# Reshaping a minibinder against a Vibrio DUF4145 protein

The target was a DUF4145 domain-containing protein from Vibrio, possibly a single domain of it.

Target sequence: MSLLPHGKERELVILKGHLLIEEQVRLVIDSKLPNPKVLKEARLTCDQAICLAQSLVPEDADKNCWNAARKLNNIRNNIAHKVEHKGLTHQVEAFIKMVPIDWGNADRDTAFELALWGLFAKISSYVEGEFSDAMKALIPDAETI

Starting binder: MPKLDEEDLDFLEKLADNAVKYYKKVGPDSDDDDDSKKKKMALAYAKATKKAVKLRKEELKKED

Computed backbone of the complex, before any changes:
């Protein structure tokens, strides 16, 4: 069951996945600032938002989730600008390797979906608020995730 | 969370469903007990993600 077919459908899955990750990044910011509405006027780019979100969480030994988010944003930018992208498959494989969760020997399309889900789960673990509270209430040991 | 619409939540739910199906298909690996525990935890987290998505969808309906 693959969501990453060749051509335009592959690009749509990547674009939608990036949207989900960017929303979680911005939710991290919103959850940790006392007056986040003011930042909406600044119209931060996704790269700037990733940097700010990373600065608002404790320094961990693992930087890979933020670098994976940056990689995904780069891939999305290349697609959105319609730049000829001979290495799209290679960039997707590089993104997969950046996510620390290895779900076994899944094929490339399945591995991308699992990596995207893993990245979402990792970044959402930093979000404070209603969505993160629901996740914590459903998971017996939130520190493991 | 006003930025995620119902279509985005459907996509996230599908990603979590695929993770659940994948873990059920592979099952625990008996070669490494620690690796088997990581797979079980990831499956539980994926199921929890699906429940959280359902709760967020209900919140979106209340905001309409």
């Amino acid at each position: 069951m693959s969501l990453l077919p060749h051509g335009k459908e592959r690009e749509l899955v990547i674009l939608k996945g990036h949207l989900l990750i960017e929303e979680q990044v911005r939710l991290v910011i919103d959850s940790k600032l006392p007056n986040p509405k003011v930042l909406k006027e600044a119209r931060l780019t996704c790269d700037q938002a990733i940097c700010l979100a990373q600065s608002l969480v404790p320094e961990d030994a693992d930087k890979n989730c933020w670098n994976a988010a940056r990689k995904l944003n780069n891939i999305r930018n290349n697609i959105a600008h319609k730049v000829e992208h001979k290495g799209l498959t290679h960039q997707v494989e590089a993104f997969i390797k950046m996510v620390p969760i290895d779900w076994g020997n899944a094929d490339r399309d399945t591995a991308f979906e699992l990596a995207l889900w893993g990245l979402f789960a990792k970044i959402s673990s930093y979000v404070e608020g209603e969505f993160s509270d629901a996740m914590k209430a459903l998971i017996p040991d939130a520190e493991t995730i | 969370m006003p930025k995620l619409d119902e279509e985005d939540l459907d996509f996230l739910e599908k990603l979590a469903d695929n993770a659940v199906k994948y873990y059920k298909k592979v099952g625990p690996d008996s070669d490494d007990d620690d690796d088997s525990k990581k797979k079980k935890m990831a499956l539980a987290y994926a199921k929890a993600t699906k429940k959280a998505v359902k709760l967020r969808k209900e919140e979106l309906k209340k905001e309409d």

All structures and binding effects here were computed, so they are predictions and not experimental findings.

1. On this prediction, D8S would make binding stronger. The starting binder had no reliable placement on the target, whereas this candidate settled with Ser8, in its first helix, grazing target Leu19 and Glu23. Removing a negative charge near that glutamate probably relieved repulsion. The candidate became the incumbent, the best design so far and the base for further replacements.

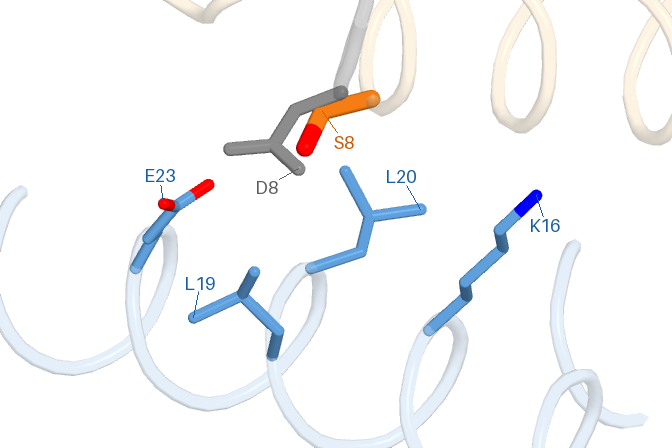
D8S near target Lys16, Leu19, Leu20 and Glu23, with the old side chain gray, the new one orange and target residues blue. These views use one predicted model apiece and draw its polar contacts as dashes; the discussion ignores those that don't recur across predictions.

2. In the L12F variant, predicted recognition of the target was poorer. Leu12, in the first helix, had rested against target Leu20 and Phe120, but with phenylalanine there the binder could not be placed with confidence. The ring was just as hydrophobic, so its bulk and shape may have been the problem. Leucine stayed.

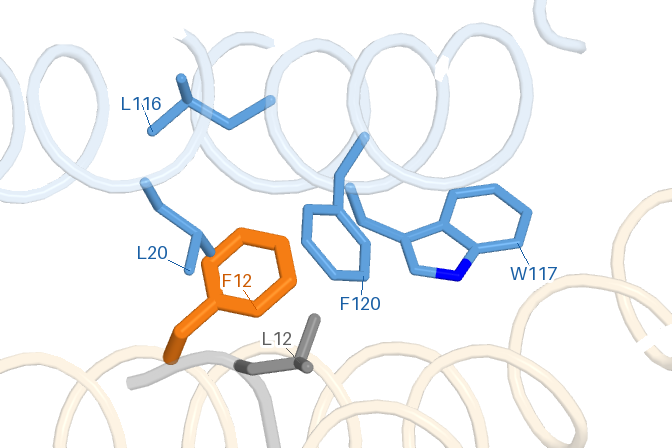
L12F with target Leu20, Leu116, Trp117 and Phe120.

3. Y22F appeared inconsequential for predicted binding. Tyr22, late in the first helix, had hydrogen-bonded to the backbone of target Trp103. Phenylalanine lost that bond but kept the packing against target Trp103, Ala106 and Leu114, while binder Tyr23 gained a bond to the backbone of target Asp102. The hydroxyl seemed dispensable, and the incumbent stood.

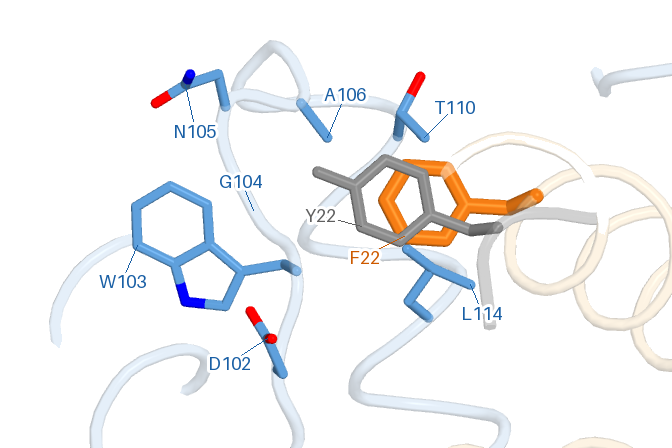
Y22F with target Asp102, Trp103, Ala106 and Leu114.

4. F11H+A46L was predicted to make binding much weaker. Phe11, in the first helix, had covered target Val13, Lys16, Gly17, Leu20 and Leu116, and Ala46, in the second, had touched target Trp117. The candidate had no dependable pose and was dropped. Histidine's polarity, crowding by leucine, or both could have been responsible.

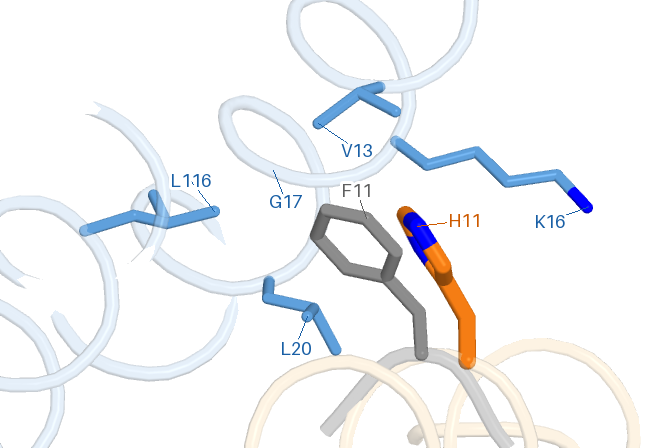
F11H with target Val13, Lys16, Gly17, Leu20 and Leu116.

5. In the L4Y+Y22F+K39Y variant, modelled recognition was better. Leu4, in the N-terminal loop, had touched target Glu23. Tyrosine kept that contact, added packing on target Leu20, and hydrogen-bonded to both the Leu20 backbone and Gln24. Binder Glu7 also gained a salt bridge with target Lys16. Phe22 lay against target Trp103 and Leu114 without the old backbone bond, and position 39, in the second helix, made no lasting contact before or after. Tyr4 was the likeliest contributor, though it was never tested alone. All three replacements entered the incumbent.

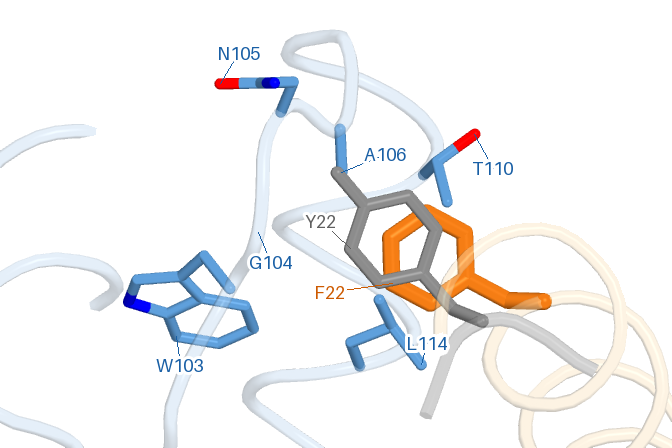
Y22F, one of three replacements, with target Trp103, Ala106, Thr110 and Leu114.

6. K51A appeared strongly detrimental to predicted binding. Lys51, in the second helix, had leaned on target Leu138, which alanine scarcely reached. New contacts from binder Tyr45 to target Ile145 and binder Ala48 to target Met135 did not compensate. Lysine's long hydrocarbon stem may have served as a packing surface, and it was retained.

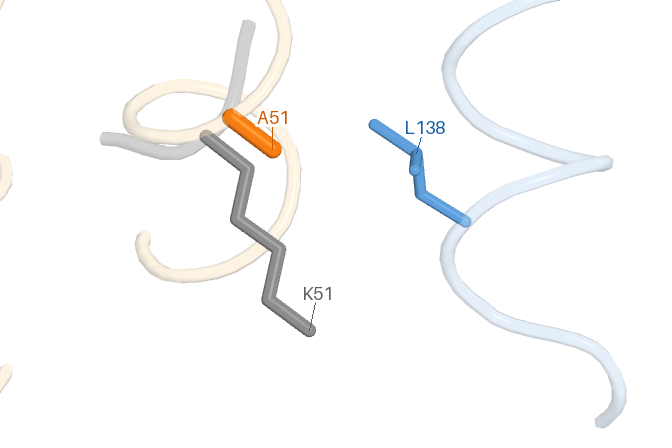
K51A with target Leu138.

7. On this prediction, L12G+K38E+Y45V would weaken binding. Gly12 gave up most of leucine's contact with target Leu20 and Phe120. In the second helix, Glu38 put a negative charge near target Asp102 where lysine had made no steady contact, and Val45 kept target Trp117 but traded Ala121 for Met135. The binder shifted: Ser8 and Tyr23 gained contacts, while Pro2 left target Leu27 and Phe131 and Tyr4 lost its backbone bond. Any of the three could have hurt, and none was kept.

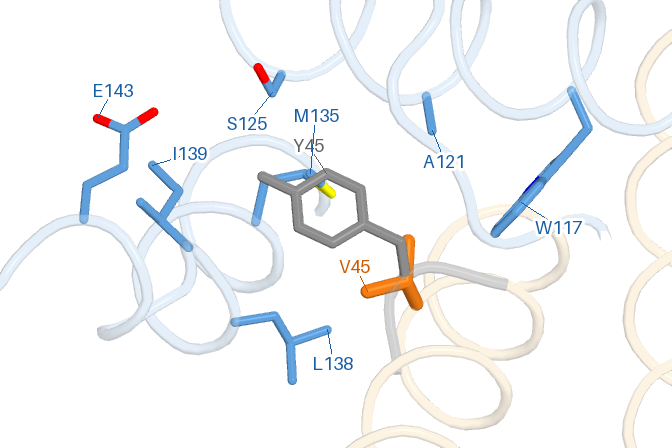
Y45V, one of three replacements, with target Trp117, Ala121 and Met135.

8. In the S8Y+A48M variant, computed recognition was far poorer. Ser8 had brushed target Leu20, and Ala48, in the second helix, had sat against target Leu138. With both enlarged, no convincing arrangement emerged. One or both sites may have lacked room, so the small residues stayed.

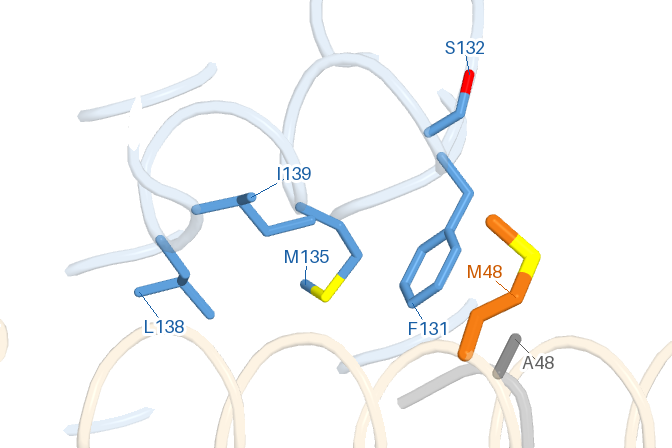
A48M with target Phe131, Met135, Leu138 and Ile139.

9. F22L appeared very harmful to predicted binding. Phe22 had packed against target Trp103 and Leu114, and leucine left the whole pose uncertain. Since tyrosine and phenylalanine had performed alike, the site seemed to need a broad aromatic ring beside the tryptophan. The incumbent kept Phe22.

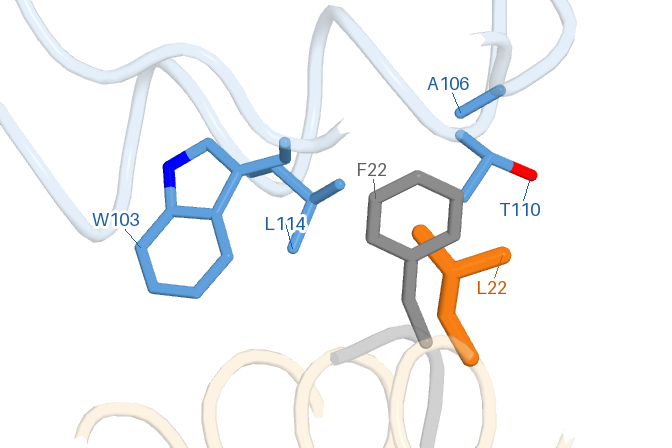
F22L with target Trp103, Ala106, Thr110 and Leu114.

10. A42V was predicted to leave binding about the same. Ala42, in the second helix, had no steady partner. Valine reached target Trp117, and binder Ala48 picked up target Ile139, but these extra hydrophobic contacts brought no clear benefit. The replacement was not carried forward.

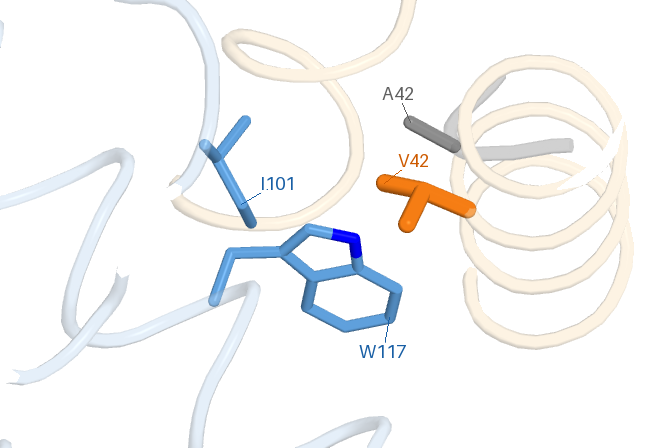
A42V with target Ile101 and Trp117.

11. In the F11Q+A46M variant, predicted recognition was much poorer. The candidate replaced the ring covering target Val13, Lys16, Gly17 and Leu20, enlarged the alanine against target Trp117, and could not be positioned reliably. As in candidate 4, a more polar residue at 11 came with a bulkier one at 46, so their effects could not be separated. Neither was adopted.

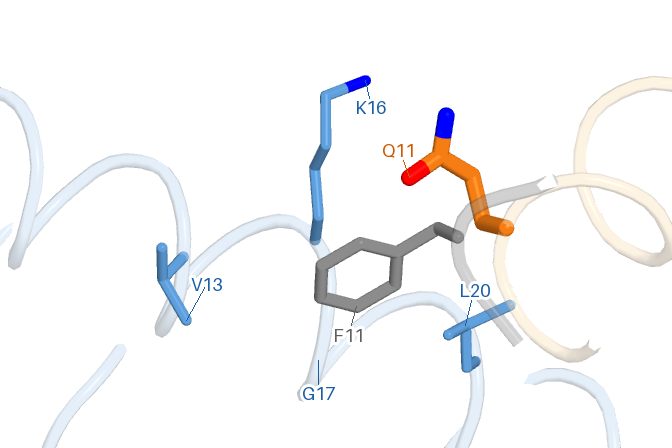
F11Q with target Val13, Lys16, Gly17 and Leu20.

12. M1Q appeared detrimental to modelled binding. Met1 had only skimmed target Phe131, and glutamine held no contact. Binder Pro2 also came away from target Leu27 and Phe131, and Tyr4 lost its bond to the target Leu20 backbone. A hydrophobic first residue may have helped hold the loop down, and methionine remained.

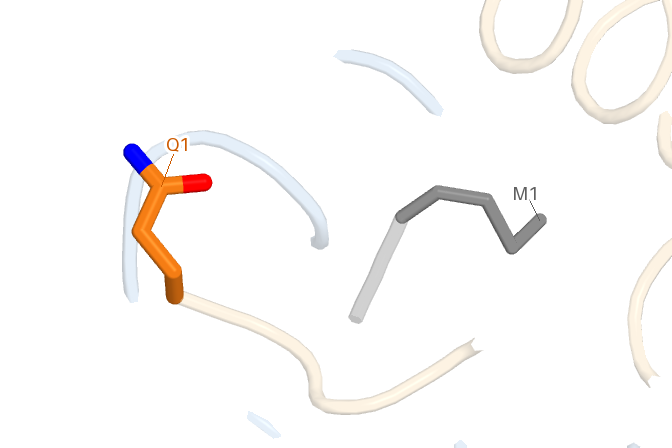
M1Q, with the old binder laid onto the new pose and no target residue close enough to draw.

13. On this prediction, L12H+N18H+Y45H would make binding far weaker. Leu12 had packed against target Leu20 and Phe120, Asn18 in the same helix had hydrogen-bonded to target Glu113, and Tyr45 had lain on target Trp117 and Ala121. With three histidines, no trustworthy pose remained. Polar rings probably suited the two hydrophobic sites badly, though no single replacement could be blamed. The incumbent was unchanged.

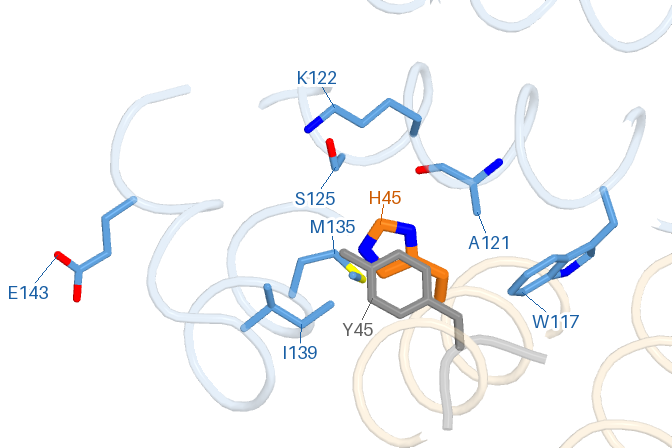
Y45H, one of three replacements, with target Trp117, Ala121, Met135 and Ile139.

14. In the D5S variant, predicted recognition improved. Asp5, in the N-terminal loop, had no stable contact, whereas serine lightly touched target Leu19 and Glu23. Binder Ser8 gained a hydrogen bond to that glutamate, although Tyr4's backbone bond and Glu7's salt bridge with target Lys16 disappeared. As at position 8, removing an acid probably eased the approach to target Glu23. This candidate became the incumbent.

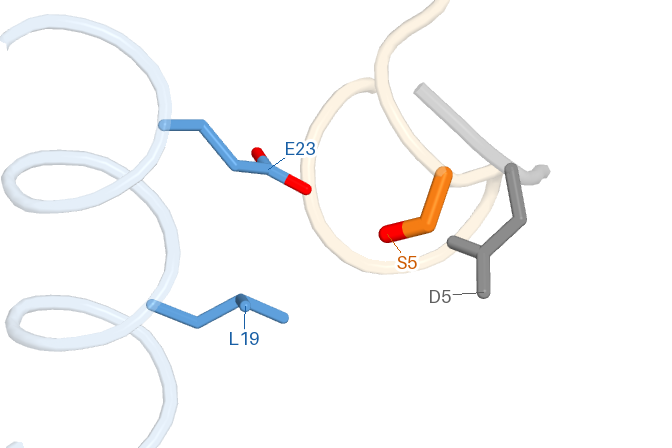
D5S with target Leu19 and Glu23.

15. P2F+T49V appeared beneficial to predicted binding. In the loop, Pro2 had touched target Leu27 and Phe131, while Phe2 packed on Phe131 and Met135. In the second helix, swapping threonine's hydroxyl for a methyl extended position 49's contacts from target Trp117 to Phe120 and Met135 as well. Binder Met1 reached target Ala134 and binder Tyr23 hydrogen-bonded to target Trp117, though binder Asp29 came near the like-charged target Asp102. Fuller hydrophobic packing plausibly explained the pair's gain, and both joined the incumbent.

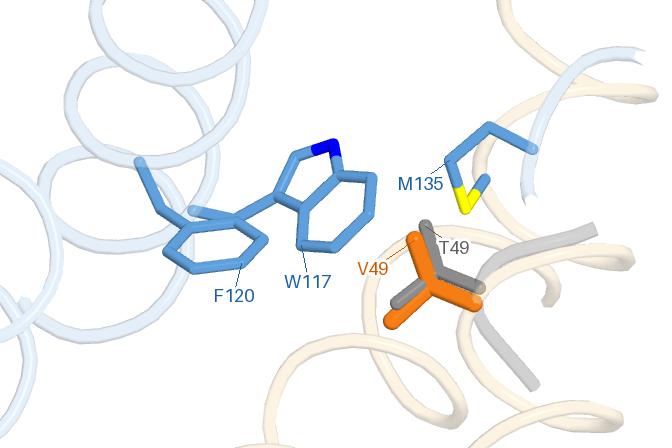
T49V with target Trp117, Phe120 and Met135.

16. R56Y was predicted to make binding weaker. Neither residue at this site, late in the second helix, held a target contact. Binder Phe11 gained target Leu20, but binder Met1, Phe2 and Tyr4 lost target Ala134, Met135 and Phe120, respectively. Local contacts did not explain why the loop loosened. Arginine was kept.

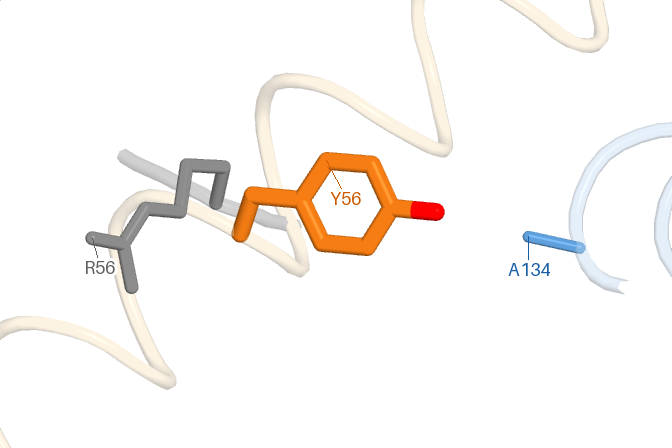
R56Y with target Ala134.

17. In the Y45S variant, modelled recognition was far poorer. Tyr45 had spanned target Trp117, Ala121 and Met135, whereas serine only grazed Trp117 and Leu138. The binder moved, with its Phe2 slipping from target Phe131 and Met135 to Leu27. This lone replacement suggested that tyrosine's large ring anchored the second helix, consistent with the earlier candidates carrying valine or histidine there. Tyr45 stayed.

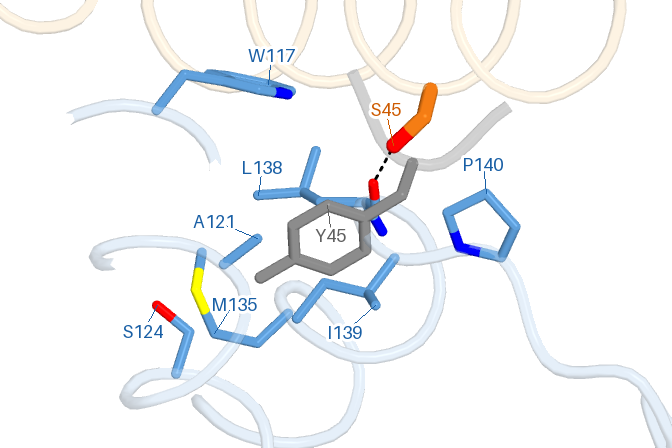
Y45S with target Trp117, Ala121, Met135 and Leu138.

18. L12M+A19L appeared severely detrimental to predicted binding. In the first helix, Leu12 had fitted against target Leu20 and Phe120, and Ala19 against target Trp117. Both replacements were hydrophobic, yet the candidate had no well-defined pose and was discarded. Crowding at 19 or a poorer shape match at 12 might have accounted for it.

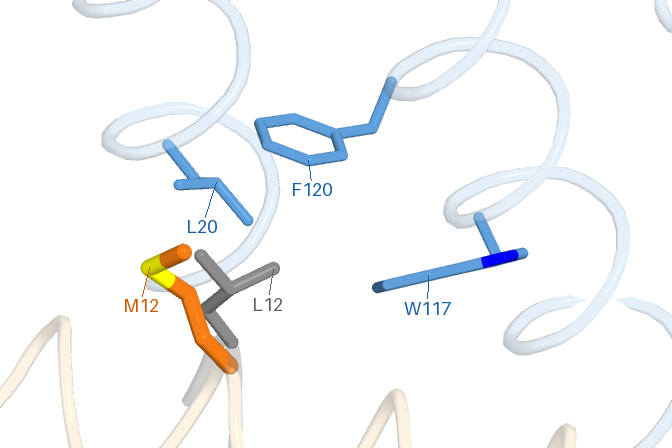
L12M with target Leu20, Trp117 and Phe120.

The best design overall was candidate 15, carrying P2F+L4Y+D5S+D8S+Y22F+K39Y+T49V. It had a confidently modelled interface and was predicted to bind far better than the start.

Final binder: MFKYSEESLDFLEKLADNAVKFYKKVGPDSDDDDDSKKYKMALAYAKAVKKAVKLRKEELKKED

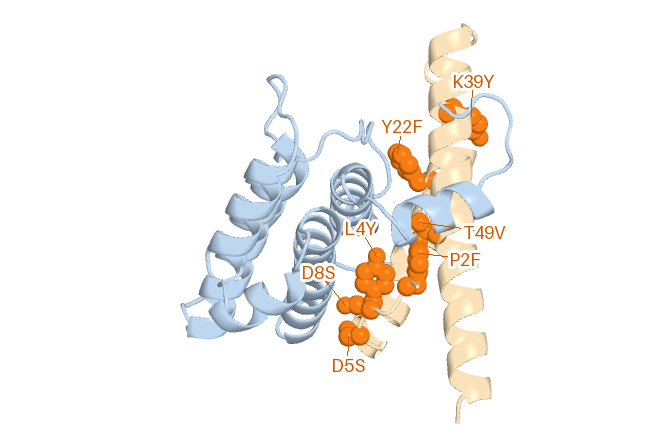
The whole final complex, with the target pale blue, the binder pale orange and side chains that differ from the start as orange spheres.

The predictions favored a closely fitted hydrophobic surface around target Trp117, Phe120 and Leu20. On the binder, that meant leucine at 12, a large aromatic at 45 and another aromatic at 22, facing target Trp103. Phe11, Leu15 and Val49 extended this surface, Lys51 supplied a long side chain against target Leu138, and Asn18 and Tyr23 hydrogen-bonded to target Glu113 and Trp117. Small residues at 19, 46 and 48 looked preferable, although these, like Phe11, were only changed in combinations.

At the binder's N-terminus, the predictions favored hydrophobic residues at 1 and 2 against target Phe131, tyrosine at 4 reaching target Gln24, and small, neutral serines at 5 and 8, both of which ended up hydrogen-bonded to target Glu23. They argued against acids near that glutamate, against trimming positions 22, 45 or 51, and against putting polar groups or extra bulk into the snug hydrophobic center.